The target was a thioesterase domain-containing protein from Asticcacaulis.

Target sequence (residues cited without a prefix): MNNRFDGTTFVTTLKVRDSECDAQGVVNNANYLVYMEYARHEFMEAQGVTFADLVRDQVFLMVSHMEIDFVNSLSGGQVFDVESTVSRKGAKAIFAQRIVRVSDKAVCIRAQVEVISKINGKLTRGEFFDRFMPK

Starting antibody Fv (heavy chain H: and light chain L:, each numbered sequentially): VH: DVQLKQSGSSLVQPSQSLSVTCTVSGFSLTSSLVHWVRQSPGKGLEWLGVILADGSTLYNAAFISRLSITKDNSKSQVFFKMNSLQARDTAIYYCARHESSPGKPTSIDYWGQGTSVTVSS VL: DIQVTQTPSSLSASLGGKVTITCKTSQDIFDLLAWYQHKPGKGPRLLIHYASTLQPGIPSRFSGSGSGRDYSFSISNLEPEDIATYYCLQNFRTYTFGGGTKLEIK

This is the structural model for those sequences.
């Protein structure tokens, strides 16, 4: 099990693959976005929403804005946690995400990710995201 | 030339506090973690807690209510305090370095000499 | 949190022989396991980290292997200085030592 959830923070554990690194063995900056996206999908799946459900229901989720701080690097062989918390801002879900290197607990990435939804091709008021909010 | 030198008391009365200072050299506290571990008679090694490079801490749940780890980066010192000692806390207490690295995963590699602590009646 | 079961608790072996010690964890720790030697009156000594990586200066007769939840540590060509207690440490979630293995050489 690579995921855990305490009701507030969802944590996905991943390992750096060599193909994700540049010639110096450090993770290419673009791949941090891939890790964060994977964690958001794992969060939704853990809440009972699969990719097949999104396709069946014609739900399209898009990142509309992202702010990222690159604090420390990751290298091949490192294990890391992607920590995710979710909140609402109007029609958007806001994913506050961190990437933490497990071996020494160093914070590598801090990010804010804004997500909007379209259902049947039309932008929504974010009703889809209400299922992820604390009750 | 990595070294961790420990101070502190050797004999403690029941219910009193233990304070140990770990003075480090050959590395920076801003790029390393410092762990605290004890070894009691008849028991193995027991992890107590760690202060991270950024100054945040993690504690063993069994000790969190009576344990405090702090540091002074400019003096290269880590401070360990444990309250309400009882006979079962008689042990050798160690501080130990864990280098923070973006490279391959790291582990505790250098240890202090140990501080022998006896809790008398 | 993560339970670490180290076996056996004690061993007796002959000079020049080989011993194997195991650590099992309650969950996958992604190879974040280290092995230590501890002698009375001294601080522990790191032998192996990241499951199988030999620490610089440690003789190659020490080895580590395993993955997932199952890890092994071996000493071959046993020497008198190998009399010690050996511990594993998981460092994936917080930090948990195994119960230790006291090695005697007969």
């Amino acid at each position: 099990m690579n995921n855990r959830f305490d009701g507030t923070t969802f944590v996905t554990t991943l390992k750096v693959r060599d193909s994700e690194c540049d010639a110096q063995g450090v993770v290419n900056n673009a791949n941090y976005l891939v890790y964060m996206e994977y964690a958001r999908h794992e969060f939704m799946e853990a809440q009972g929403v699969t990719f097949a459900d999104l396709v069946r229901d014609q739900v399209f989720l898009m990142v509309s804005h992202m702010e990222i701080d690159f604090v420390n690097s990751l290298s091949g062989g490192q294990v890391f946690d992607v920590e995710s918390t979710v909140s609402r801002k109007g029609a958007k879900a806001i994913f506050a995400q961190r990437i933490v290197r497990v071996s020494d607990k160093a914070v590598c990435i801090r990010a804010q990710v804004e997500v909007i939804s379209k259902i049947n091709g039309k932008l929504t008021r974010g009703e889809f995201f209400d299922r992820f909010m604390p009750k | 030339d990595v070294q961790l030198k420990q101070s502190g008391s050797s004999l403690v009365q029941p219910s009193q506090s233990l304070s140990v200072t770990c003075t480090v050299s050959g590395f920076s506290l801003t790029s390393s973690l410092v762990h605290w571990v004890r070894q009691s008679p008849g028991k193995g090694l027991e992890w107590l807690g760690v202060i991270l490079a950024d100054g945040s801490t993690l504690y063993n749940a069994a000790f969190i209510s009576r344990l405090s780890i702090t540091k002074d980066n400019s003096k290269s010192q880590v401070f360990f305090k444990m309250n309400s000692l009882q006979a079962r806390d008689t042990a050798i207490y160690y501080c130990a370095r864990h280098e923070s690295s973006p490279g391959k995963p790291t582990s505790i590699d250098y240890w202090g000499q140990g501080t022998s602590v006896t809790v008398s009646s | 949190d993560i339970q670490v079961t180290q076996t056996p608790s004690s061993l007796s072996a002959s000079l020049g022989g080989k011993v194997t010690i195991t650590c099992k964890t309650s969950q996958d720790i992604f190879d974040l396991l280290a092995w230590y030697q501890h002698k009375p009156g001294k601080g522990p000594r790191l032998l192996i980290h990241y499951a199988s990586t030999l620490q610089p200066g440690i003789p190659s007769r020490f080895s580590g292997s395993g993955s997932g939840r199952d890890y092994s540590f071996s000493i071959s060509n046993l020497e008198p200085e190998d009399i010690a207690t050996y511990y594993c440490l998981q460092n994936f979630r917080t930090y948990t030592f195994g119960g230790g293995t006291k090695l005697e050489i007969k």

All structures were computer models, and all effects on binding were predicted from them rather than measured.

The first candidate combined H:L58→Q, H:S101→N and L:N91→F. In the starting design, which served as the baseline, the backbone of H:S101 in CDR-H3 hydrogen-bonded to R101 and D104, while H:L58 grazed K105 and L:N91 grazed V102 and K105. The candidate scored below the baseline and was dropped. It could not be placed reliably on the target, so the loss could not be traced to any one mutation.

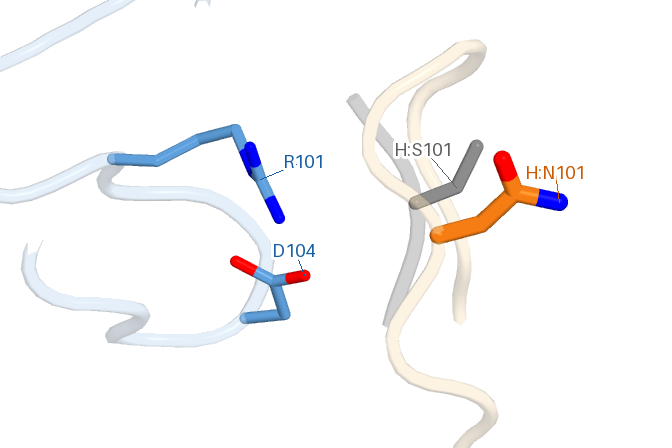
H:S101→N is shown with target R101 and D104, with the old side chain gray, the new one orange and target residues blue. Only one of the repeated predictions is pictured each time, with dashes for its possible hydrogen bonds; the description keeps to bonds found in a majority of the models.

H:P105→E replaced a CDR-H3 proline that lightly touched Q78 and S103. Predicted binding was about the same, and the baseline stood. The glutamate packed against Q78 and hydrogen-bonded to S103 and the V79 backbone. However, H:S101 lost its backbone bonds to R101 and D104, and L:R93 stopped packing against R4, which may have cancelled the gain.

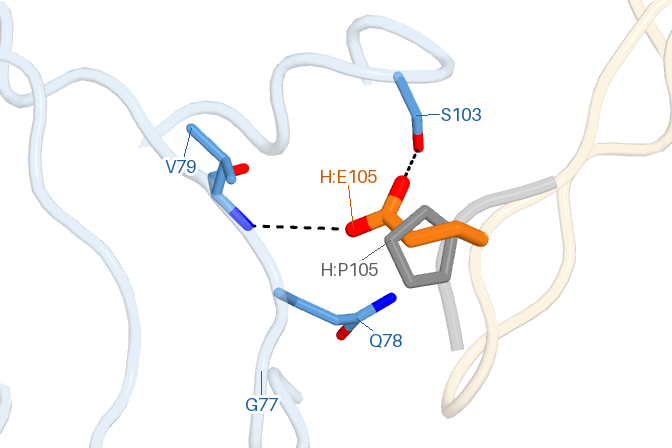
H:P105→E is shown with target G77, Q78, V79 and S103.

The next candidate carried H:T106→V, L:L32→R and L:R93→K. H:T106 had brushed S103, and L:L32 in CDR-L1 had rested on V102. L:R93 in CDR-L3 had formed a salt bridge with D81 and a hydrogen bond to T13, while lying against the similarly charged R4. This combination was predicted to bind far worse and was discarded. No dependable complex emerged. Placing a charge against nonpolar V102 may have been costly, as may losing the arginine head group that linked D81 and T13, but these effects were not separated.

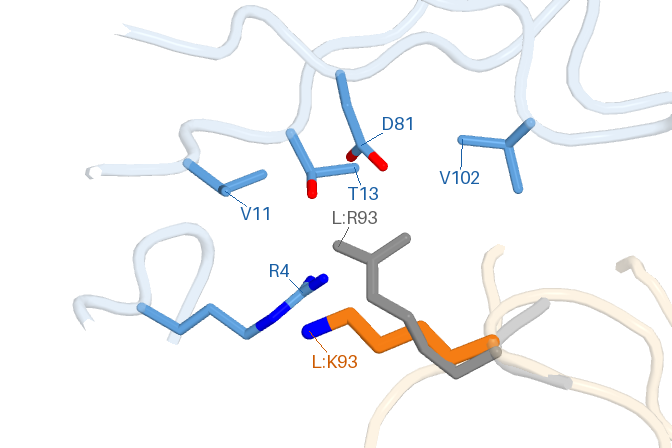
L:R93→K is overlaid on the baseline pose near target R4, T13 and D81.

In CDR-L2, L:Y50→W enlarged an aromatic residue that made only glancing contact with K15 and G77. It scored level with the baseline and was not kept. The tryptophan found no persistent contact, suggesting that the larger ring added no useful packing.

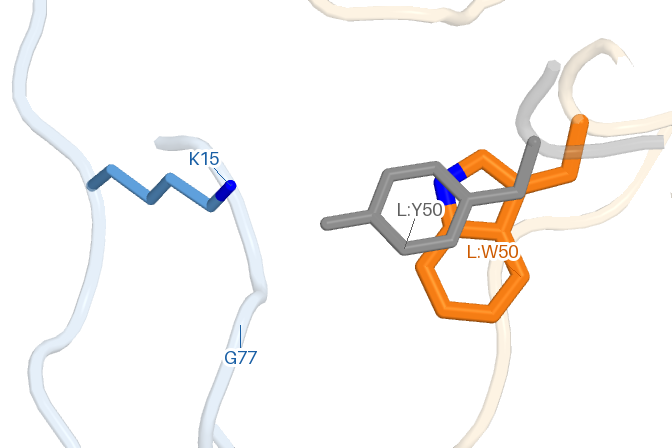
L:Y50→W is shown with target K15 and G77.

H:L33→V, H:L58→D and L:Y95→E were tested together. H:L33 in CDR-H1 had packed against D104, whereas H:L58 just reached K105 and L:Y95 just reached S103 and K105. The set scored far below the baseline and was rejected. Its placement on the target was uncertain. Acidic residues near K105 might look complementary, but partly burying them costs favorable contact with water, and the shorter valine may also have fallen short of D104.

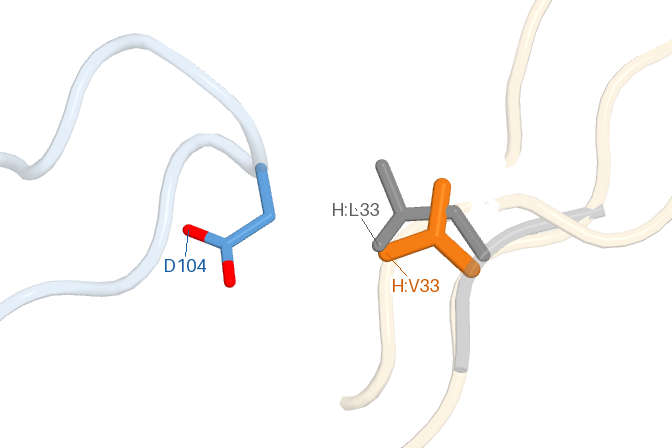
H:L33→V is overlaid on the baseline pose beside target D104.

Another candidate joined H:S100→Y, H:S101→N and L:R93→N. H:S100 had packed against and hydrogen-bonded to D104, the H:S101 backbone had bonded to R101 and D104, and L:R93 had engaged R4, T13 and D81. These mutations were expected to hurt binding severely and were not retained. Modelling gave no trustworthy arrangement. Tyrosine may have been too bulky for the serine's place, and a neutral asparagine could not have preserved the salt bridge to D81.

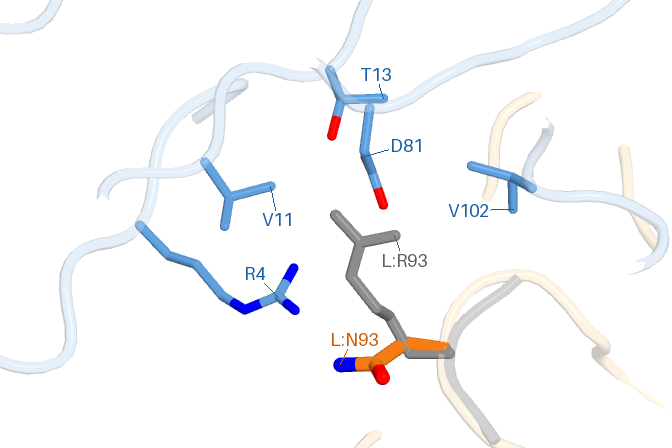
L:R93→N is overlaid on the baseline pose near target R4, T13 and D81.

The single mutation L:L32→F altered the leucine resting on V102. It was predicted to bind better and became the baseline. The phenylalanine spread across V79, V102 and S103, so its broad ring probably covered this largely nonpolar patch more fully in this design. Elsewhere, H:T106 gained a hydrogen bond to S103 and L:F30 gained packing against N2, while L:R93 lost its packing against R4.

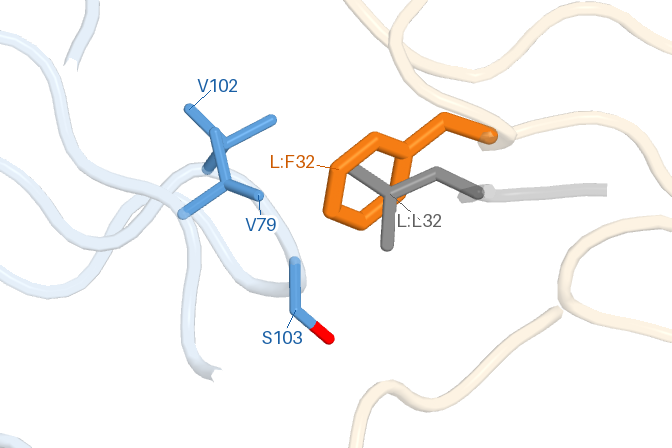
L:L32→F is shown with target V79, V102 and S103.

On that background, CDR-H3 received H:P102→D, H:G103→K and H:P105→E. The H:P102 backbone had hydrogen-bonded to S75 and Q78, the H:G103 backbone had bonded to Q78, and H:P105 had skimmed Q78 and S103. The candidate scored above the baseline, and all three mutations were carried forward. H:D102 kept the backbone bond to S75 and added packing and a hydrogen bond with S73. H:E105 lay against Q78 and S103 and bonded to S103 and the V79 backbone. H:K103 only brushed V26, S75 and Q78, and L:R93 again packed against R4. The carboxylates plausibly suited the hydroxyl and amide donors of this surface. Because H:P105→E alone had been neutral on the earlier baseline, the gain apparently involved its partners or the changed background.

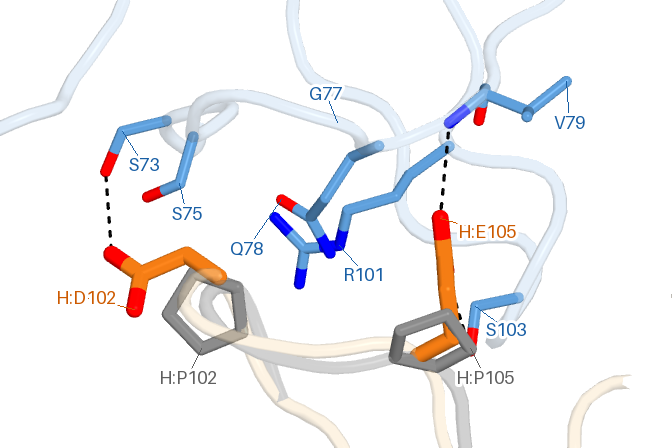
H:P102→D and H:P105→E are shown with target S73, S75, Q78, V79 and S103.

H:K104→V changed a CDR-H3 lysine in marginal contact with Q78 and S103. The prediction hardly moved, and the lysine stayed. Valine touched the same residues just as lightly, implying that neither side chain contributed much.

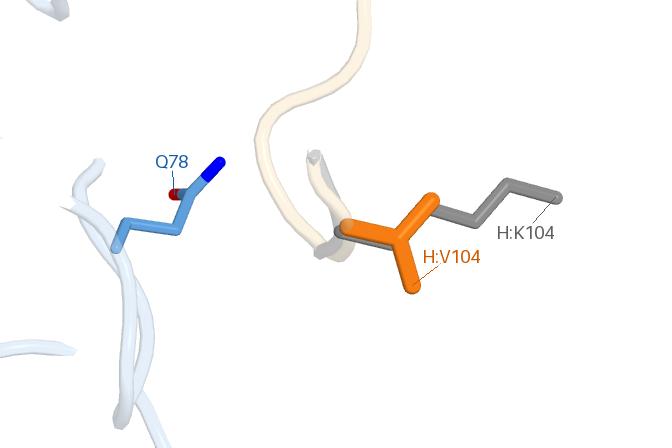
H:K104→V is shown with target Q78.

H:E105→D shortened the glutamate that packed against Q78 and S103 and bonded to S103 and the V79 backbone. This candidate scored on a par with the baseline, which was retained. Aspartate kept only the packing against S103, while L:Y95 gained packing against K105. Either that contact compensated, or the glutamate's hydrogen bonds were worth less than they appeared.

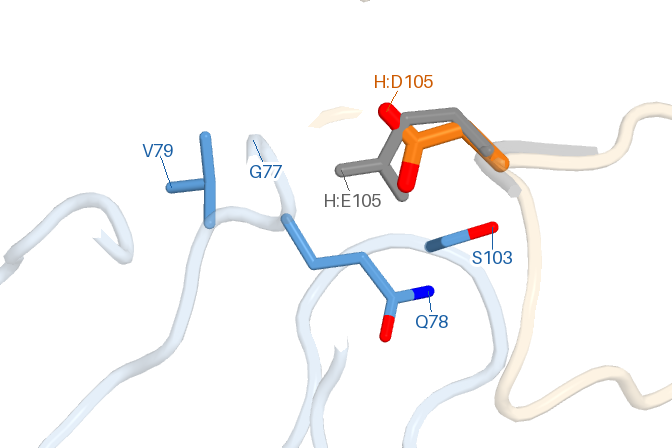
H:E105→D is shown with target G77, Q78, V79 and S103.

H:E105→M, H:T106→L and L:F32→R changed residues that converged on S103. H:E105 and H:T106 had both hydrogen-bonded to it, and L:F32 had covered it along with V79 and V102. Far worse binding was predicted, and the baseline was unchanged. No reliable binding mode was found. The nonpolar replacements could not have made side-chain hydrogen bonds to S103, and arginine probably suited the valine patch poorly. Both candidates containing L:R32 had thus fared badly, although neither isolated it.

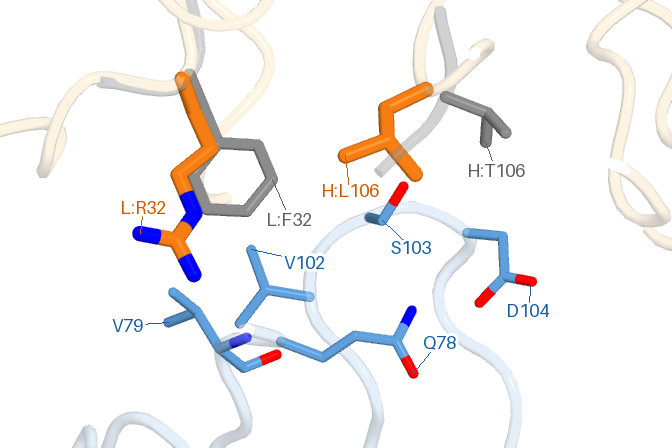
L:F32→R and H:T106→L are overlaid on the baseline pose near target Q78, V79, V102, S103 and D104.

The following candidate comprised H:L58→F, H:E105→D and L:D28→G. H:L58 in CDR-H2 had grazed K105, H:E105 had engaged Q78, V79 and S103, and L:D28 had made no lasting target contact. It scored far below the baseline and was set aside. There was no credible complex to explain why. Since H:E105→D alone had been tolerated, suspicion fell on the larger ring near K105, on a glycine loosening CDR-L1, or on the combination.

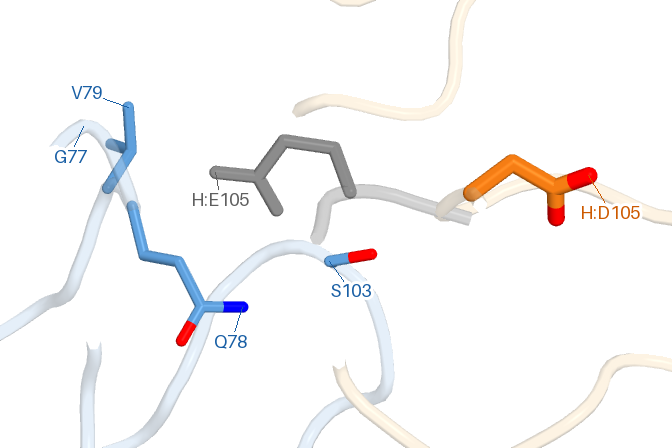
H:E105→D is overlaid on the baseline pose with target G77, Q78, V79 and S103.

H:D102→H was then combined with L:D28→L and L:F30→S. H:D102 had hydrogen-bonded to S73 and, through its backbone, to S75. L:F30 had packed against N2 and T13, and L:D28 had no regular partner on the target. The mutations were expected to hurt binding and were not adopted. Histidine kept the S73 packing and the S75 backbone bond but lost the hydrogen bond to S73. Neither L:S30 nor L:L28 held a contact, and H:E105 lost its bond to the V79 backbone. The missing aromatic packing and hydrogen bonds could both have contributed.

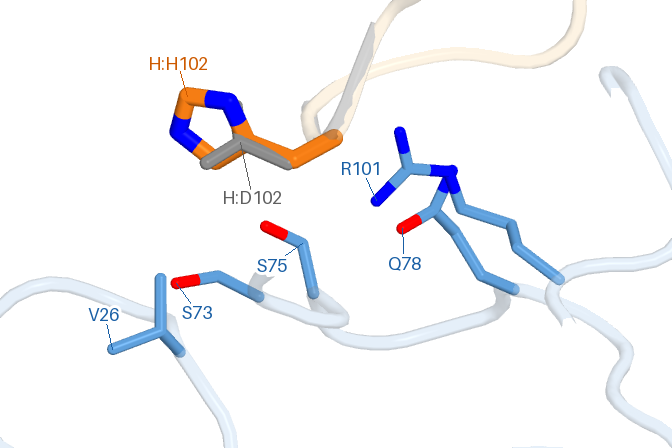
H:D102→H is shown with target V26, S73, S75, Q78 and R101.

H:L33→R put a positive charge in place of the leucine packed against D104. The candidate was predicted to bind far worse, so leucine remained. Although a salt bridge might have been anticipated, the models settled on no convincing complex. The long side chain may have crowded the site or been repelled by neighboring K105. Here the loss belonged to a single mutation.

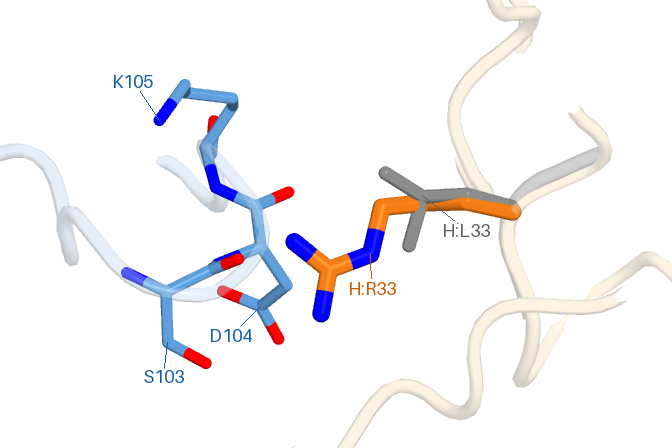
H:L33→R is overlaid on the baseline pose near target S103, D104 and K105.

H:S107→P and L:T94→P were introduced together with the reversion L:F32→L. Neither H:S107 nor L:T94 had contacted the target consistently, whereas L:F32 had covered V79, V102 and S103. This candidate scored above the baseline and replaced it. The prolines made no stable target contact, and L:L32 packed only against V79. Elsewhere, packing appeared between H:L58 and K105, H:H98 and S103, and L:F30 and V79. Hydrogen bonds were lost from H:H98 to the S103 backbone, from the H:S101 backbone to D104, and from H:E105 to S103. These contacts did not clearly explain the gain. The prolines may have stiffened CDR-H3 and CDR-L3 in favorable shapes, but neither was tested alone.

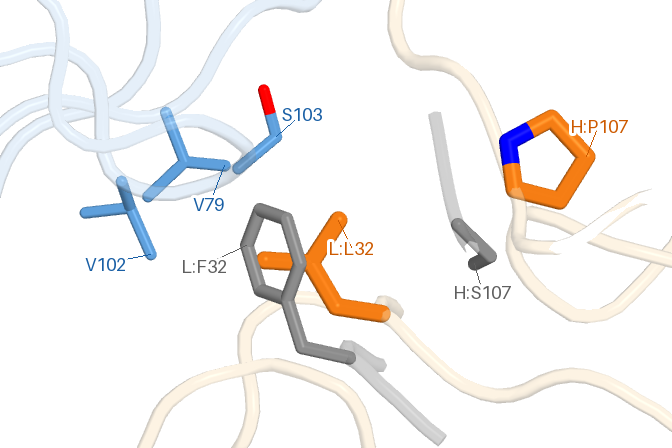
L:F32→L and H:S107→P are shown with target V79, V102 and S103.

That candidate was the best overall, had a confidently modelled interface, and was predicted to bind far better than the starting design. It retained H:P102→D, H:G103→K, H:P105→E, H:S107→P and L:T94→P.

Final sequence: VH: DVQLKQSGSSLVQPSQSLSVTCTVSGFSLTSSLVHWVRQSPGKGLEWLGVILADGSTLYNAAFISRLSITKDNSKSQVFFKMNSLQARDTAIYYCARHESSDKKETPIDYWGQGTSVTVSS VL: DIQVTQTPSSLSASLGGKVTITCKTSQDIFDLLAWYQHKPGKGPRLLIHYASTLQPGIPSRFSGSGSGRDYSFSISNLEPEDIATYYCLQNFRPYTFGGGTKLEIK

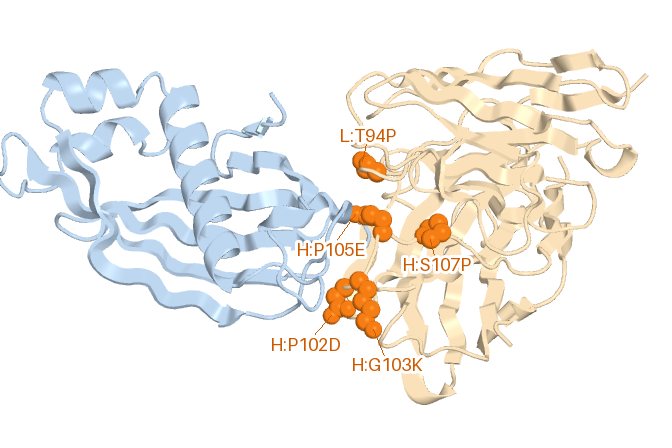
The whole final complex is shown with the target pale blue, the binder pale orange and side chains that differ from the start as orange spheres.

Taken together, the predictions favored a polar CDR-H3 flanked by nonpolar packing. In the best design, a small hydroxyl side chain at H:S100 met D104, acidic H:D102 and H:E105 lay against S73 and Q78, and the loop backbone bonded to S75, Q78 and R101. Leucines H:L33, H:L52 and H:L58 packed against D104 and K105. Aromatic L:F30 and L:F92, with leucine or phenylalanine at L:32, covered the surface formed by T13, V79 and V102. L:R93 linked D81 and T13, while L:D31 and L:Y50 made polar contacts with K15. Prolines at H:107 and L:94 were favored as part of a combination.

The predictions argued most directly against arginine at H:33. Less certainly, because the evidence came from combined mutations, they disfavored arginine at L:32, replacement of L:R93 or L:F30, bulk at H:100, and nonpolar residues in place of H:T106. Tryptophan at L:50, valine at H:104 and aspartate at H:105 were each tolerated alone but offered no predicted benefit.